How can a small pair of helices hold on to a surface of strands and loops where greasy side chains sit among charged ones? Covering a hydrophobic group pays, but stripping water from a charge costs energy unless a partner takes its place. That was the problem posed by our target, a lipocalin-like domain-containing protein from Pseudomonadota.

The target sequence: MKTITILLSLFAAFATSTASAEVKLQDNSKLLGKWQVTHEALALDREKKPLHVTWEFQKDGTLITTGEDARSGIGEMTIPIKYSVADGVIKKQITPGREKYEDCAVVEMDDKNVILKCKFLYLFMTRK

The starting minibinder, 63 residues long: NDENLDDEEIVEKAKKAYKEYKAEYEKAQKLYKKTKSKKTKKAAGYLIYEYFSILTRLLALLQ

Computed backbone of the complex, before any changes:
Amino acid sequence: MKTITILLSLFAAFATSTASAEVKLQDNSKLLGKWQVTHEALALDREKKPLHVTWEFQKDGTLITTGEDARSGIGEMTIPIKYSVADGVIKKQITPGREKYEDCAVVEMDDKNVILKCKFLYLFMTRK
Amino acid sequence: NDENLDDEEIVEKAKKAYKEYKAEYEKAQKLYKKTKSKKTKKAAGYLIYEYFSILTRLLALLQ
């Protein structure tokens, strides 16, 4: 059985509440540091696919993304993008070098675990 | 962004995103092949990598 059962037990209330309340960020302070992005999903009740991505939120508004190349055999890539926290959400570049941003809302957050909802994806993160 | 979409709407949004990202991926590939500028070639390479990653992950999520 995958980690889905653990997530369901940790988020049992979310299934009944249908994600009615977001966690509104005041600033970037709770984000700072390194996170393992472990899974992604199209919806909270859909299959979660494993990911091998690390995010580092830096104080200066840089988000360092490090991930395995989806193409076999190329290895890790580290790519900096810009981010900020405004209006209760994370605003981050969609791709490096482009001035297009997307909002990521915090669905759930504690000191070690975060679930984000970005444009079309839920991201599951664990503090490193 | 956080509407109460049903399963069909979630899938259709993801399919639309795939089509849009695929178009951007193809533009980046053409730029990479045609440009003689090292700066532009490096930038196009980053876009190719990012869009390929997104496209591959969207396909896995849509199966």

Every structure and binding effect here was computed, and none was measured. Each candidate was compared with the incumbent, the best design up to that point, and all swaps were in the binder.

## Candidate 1: E50V

When E50V was applied to helix 2, predicted binding went up. The starting design had no reliable placement on the target, but this one settled with valine against target T95. Trading a charge for a small hydrophobic group probably made this position cheaper to bury. The candidate became the incumbent.

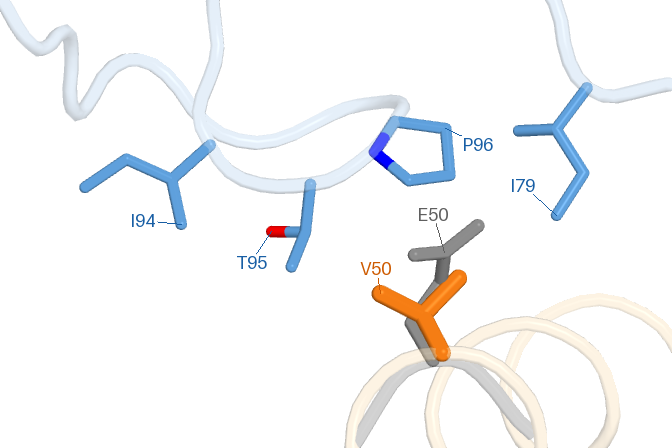
E50V near target I79, I94, T95 and P96, with the old side chain gray, the new one orange and target residues blue. In every panel, a dashed line is a polar contact in that particular model; a bond that most other predictions lack is treated as absent in the text.

## Candidate 2: Y21M

Basically, Y21M pushed predicted binding steeply downward. On helix 1, tyrosine had rested against target I94 and F120; with methionine, the binder's placement became uncertain. A flexible chain apparently could not stand in for the broad ring, and Y21 stayed.

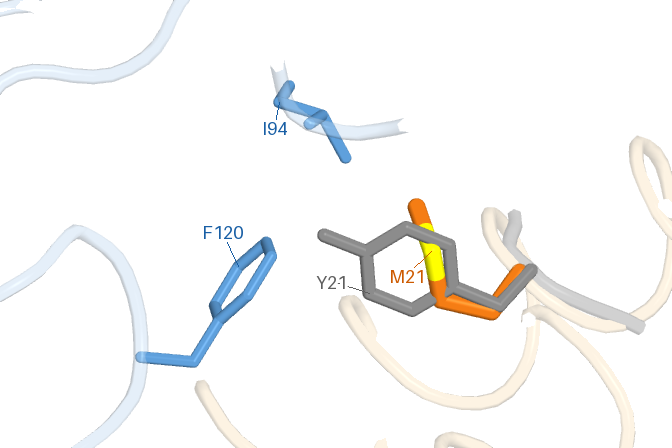
Y21M beside target I94 and F120.

## Candidate 3: V11K

The V11K variant's modelled engagement with the target faded. Valine, on helix 1, had only grazed target R46, yet lysine left the binder without a dependable pose. Repulsion between lysine and arginine was one plausible cause. The swap was dropped.

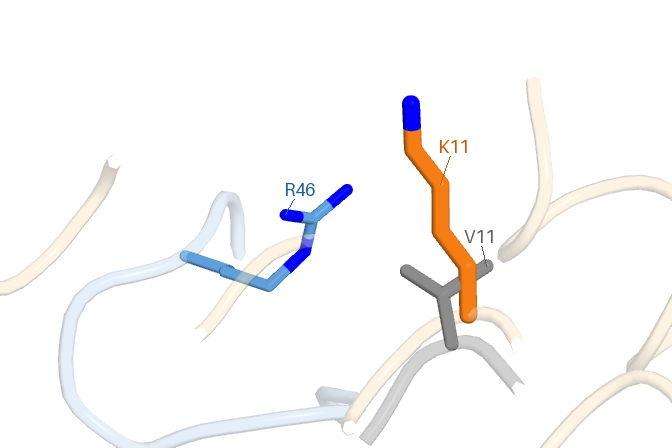
V11K beside target R46.

## Candidate 4: A60R

For A60R, the verdict on predicted affinity: improved. Alanine, late in helix 2, had scarcely reached target K49. Arginine lay against it, formed a salt bridge with target E40 and hydrogen-bonded to the backbone of target P50. Its length and charged tip both seemed useful, and R60 was carried forward.

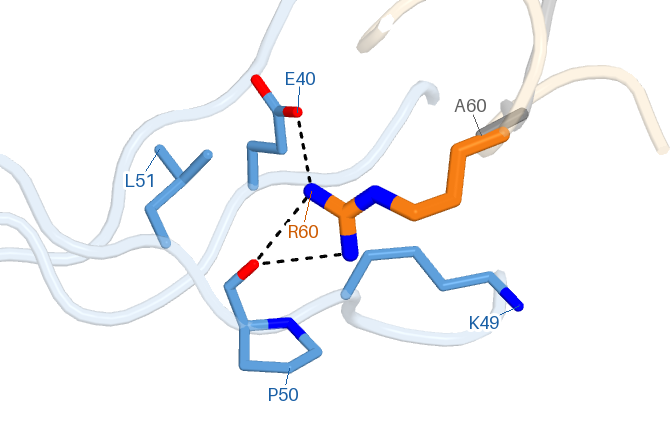
A60R among target E40, K49, P50 and L51.

## Candidate 5: Y46I and F52Y

With Y46I and F52Y applied to helix 2, computed binding rose. Isoleucine kept the old tyrosine's packing against target I79 and P96 but let go of M77. At binder position 52, either ring leaned on target R71. The contacts offered no clear explanation, and neither swap could be credited alone. Both entered the incumbent.

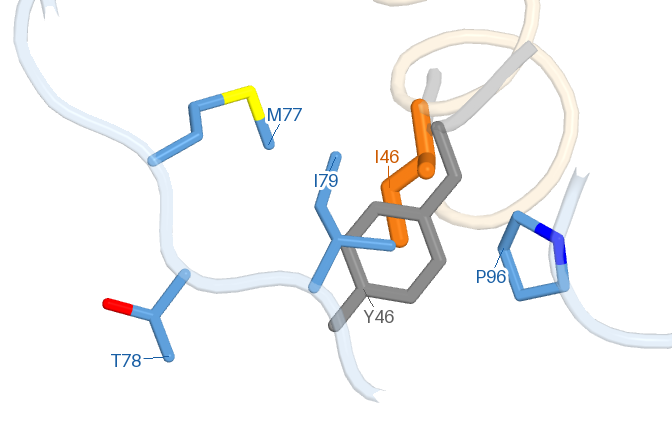
Y46I near target M77, T78, I79 and P96.

## Candidate 6: L47D

In short, L47D moved predicted binding upward. Like leucine, aspartate packed against target T95, but it added a hydrogen bond to that residue and a salt bridge to target R98. Elsewhere, binder I10 met target R46, and binder Y51 met target I94. A charge on helix 2 probably paid here because it had partners waiting. D47 was kept.

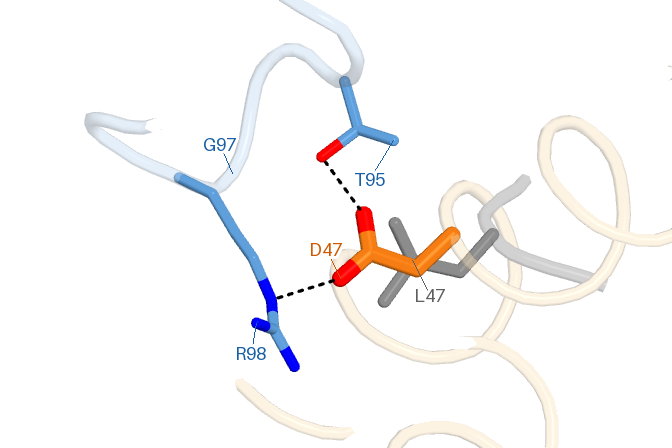
L47D beside target T95, G97 and R98.

## Candidate 7: Y52G

The Y52G variant's engagement was predicted to remain steady. By now this helix 2 tyrosine only brushed target R71, and glycine did likewise. Removing a whole ring to so little effect suggested that it contributed little. The incumbent stood, with Y52.

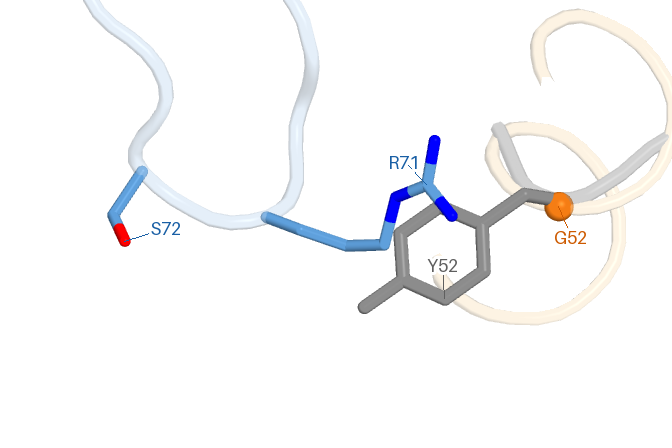
Y52G near target R71 and S72.

## Candidate 8: E24W

Expected affinity for E24W: essentially unaltered. Glutamate on helix 1 had formed salt bridges with target R98 and K100. Tryptophan instead lay against target I94 and K100, while binder Y51 lost touch with I94. The new packing may have roughly repaid those losses, and E24 remained.

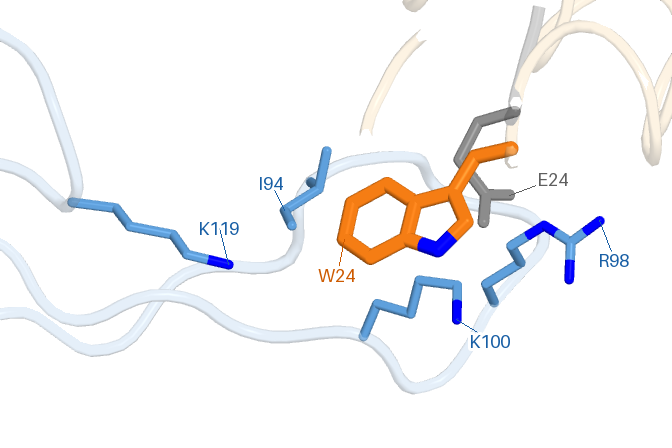
E24W among target I94, R98, K100 and K119.

## Candidate 9: E24W, I46L and R57H

When E24W, I46L and R57H were applied together, predicted binding fell sharply. W24 made the same trade as before, and binder Y51 again lost target I94. Leucine at 46 held target P96 but not I79. On helix 2, R57 had packed against target E40 and L51, with a salt bridge to E40. Histidine still touched E40 and hydrogen-bonded to it and to target R71, but gave up the bridge and L51. Binder D47 gained packing against target R98.

Since E24W alone had been neutral, suspicion fell on the other swaps or on the combination. None was kept.

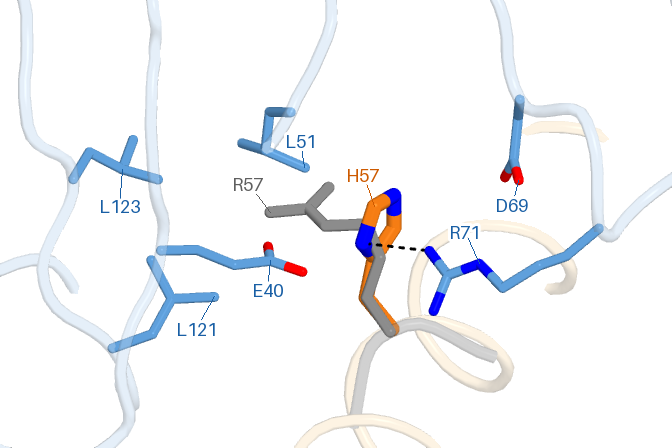
R57H among target E40, L51, D69, R71, L121 and L123.

## Candidate 10: K42E

Basically, K42E took predicted binding nowhere. Neither lysine nor glutamate at this helix 2 position made lasting contact with the target, which was presumably why even a reversed charge mattered so little. The incumbent was unchanged.

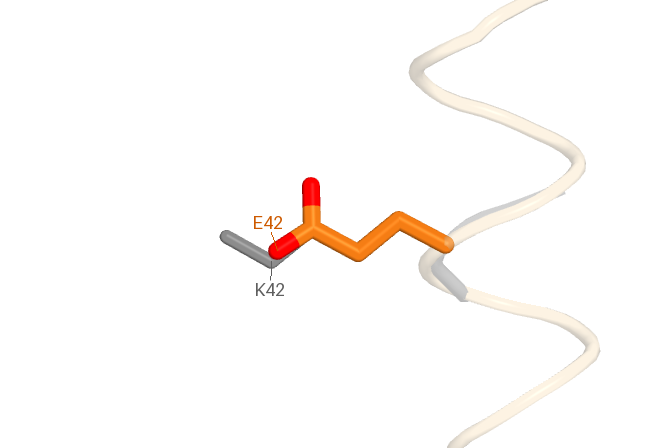
K42E, with no target residue near enough to draw.

## Candidate 11: L62M

The L62M variant's computed engagement held level. Near the end of helix 2, leucine and methionine each just skimmed target L42, so exchanging one greasy chain for another probably had little to act on. L62 stayed.

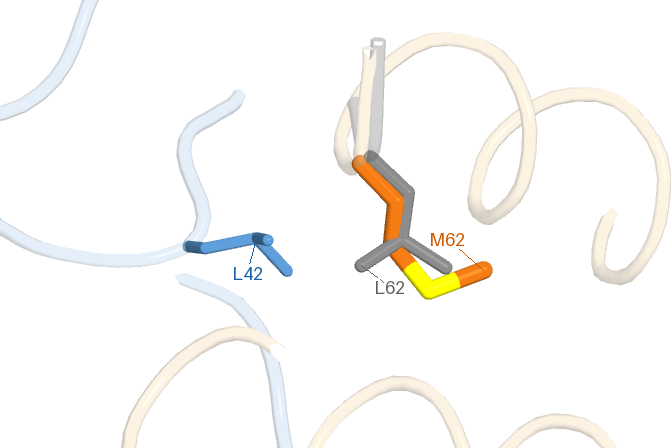
L62M beside target L42.

## Candidate 12: I10L, A44I and R60A

Predicted affinity with I10L, A44I and R60A: compromised. On helix 1, leucine kept isoleucine's contacts with target L42 and R46 and added A43. Position 44, on helix 2, had no stable partner either way. Alanine at 60 surrendered the salt bridge to target E40, the hydrogen bond to P50 and most of the contact with K49.

Binder R57 also slipped off target L51, although binder E24 gained packing against target K100, and binder D47 packed and hydrogen-bonded with target G97. Losing R60 was the likeliest cause, given its earlier benefit alone. All three swaps were discarded.

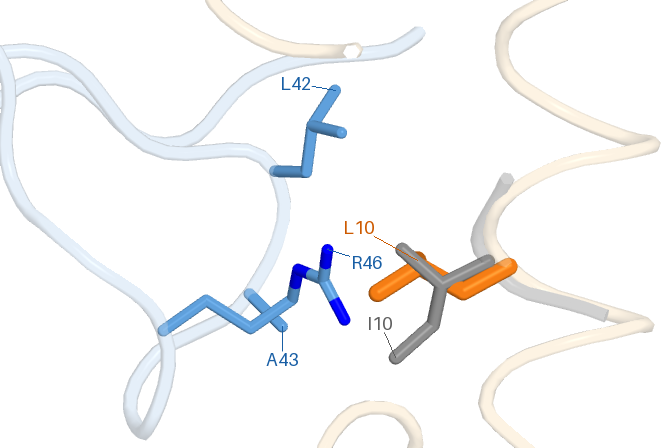
I10L near target L42, A43 and R46.

## Candidate 13: L61P

Once L61P was applied, modelled binding went down. Leucine had nestled among target E40, A41, L42 and K49, whereas proline only grazed K49. Binder A14 lost target L42, binder L58 lost target F120, and binder E24 lost its bridge to target K100. New contacts from binder N4, L5 and D6 to target D45 or R46 did not compensate. Proline, lacking a backbone amide hydrogen, may also have distorted the end of helix 2. L61 was retained.

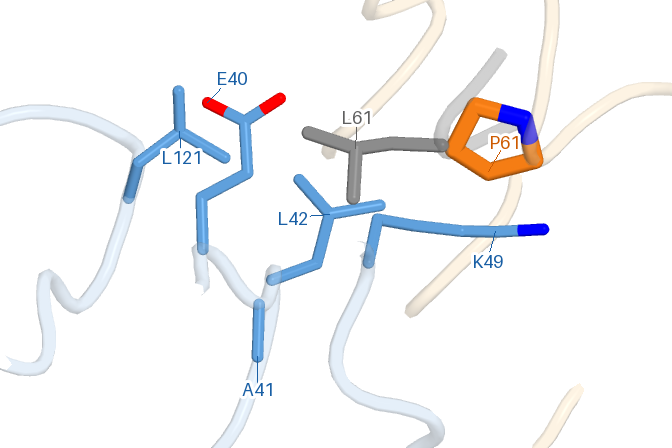
L61P among target E40, A41, L42, K49 and L121.

## Candidate 14: Y49Q

In effect, Y49Q pushed predicted binding neither way. Tyrosine on helix 2 had covered target M77 and I79, and glutamine reached only M77. The ring seemed dispensable, but the incumbent held its place.

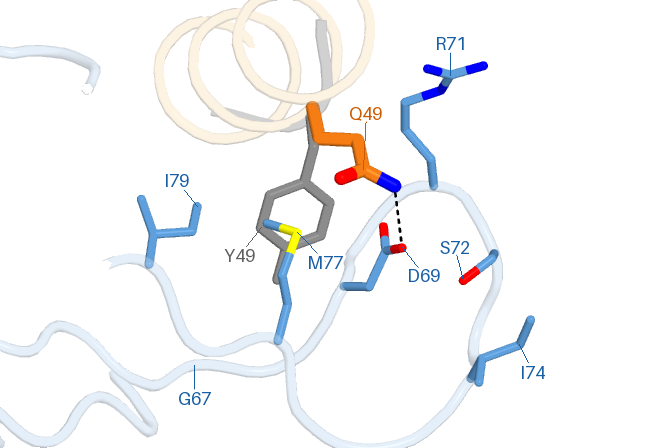
Y49Q with nearby target residues, including D69, I74, M77 and I79.

## Candidate 15: D6T, V50I and L58I

With D6T, V50I and L58I, predicted engagement intensified. Position 6, in a loop, had no persistent target contact before or after. On helix 2, isoleucine at 50 kept valine's contact with target T95 and also reached I79, while isoleucine at 58 sat against target F120 as leucine had. The extra reach at 50 was a tempting explanation, but no variant isolated it. All three were carried forward.

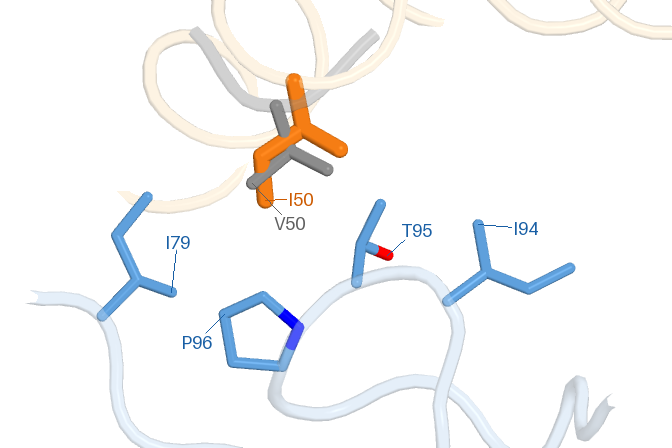
V50I near target I79, I94, T95 and P96.

## Candidate 16: Y49W

The call on computed affinity for Y49W: about the same. Tryptophan kept tyrosine's packing against target M77 and I79 and extended to I74. Binder K13 also met target F120, and binder S53 hydrogen-bonded to target D69. Why these additions brought no gain was unclear, and Y49 stayed.

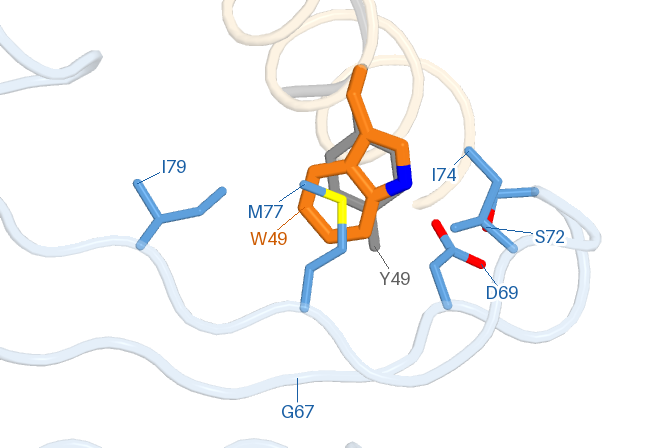
Y49W with nearby target residues, including D69, I74, M77 and I79.

## The design and its lessons

The best design overall was candidate 15, predicted to bind far better than the start. It carried D6T, Y46I, L47D, E50I, F52Y, L58I and A60R, and its interface was modelled with confidence.

Its sequence: NDENLTDEEIVEKAKKAYKEYKAEYEKAQKLYKKTKSKKTKKAAGIDIYIYYSILTRILRLLQ

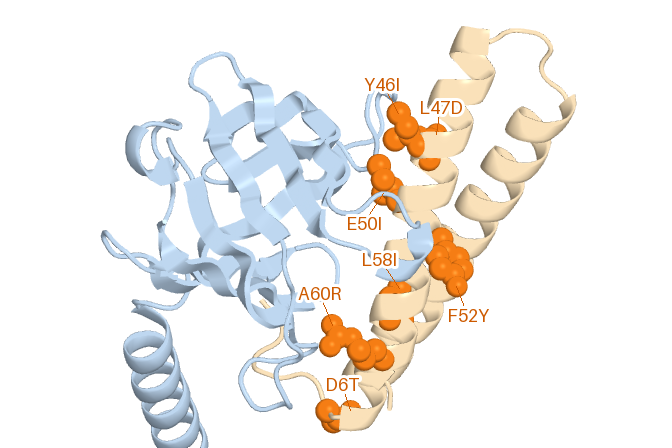
The final complex, with the target pale blue, the binder pale orange and side chains that differ from the start as orange spheres.

So what did this target want? The predictions favored hydrophobic side chains against target I79 and the loop from I94 to P96: a branched residue at binder position 50, an aromatic ring at 21 and, on less direct evidence, isoleucine at 46. Farther along, they favored leucine at 61 against target L42 and its neighbors, while binder I58 covered target F120.

They also favored charges with partners: aspartate at 47 for target T95 and R98, and arginine at 60, probably also at 57, for target E40. Binder positions 24, 42, 49, 52 and 62 tolerated the single swaps tried. What the predictions argued against was glutamate at 50, lysine at 11 near target R46, methionine in place of the ring at 21, and proline at 61.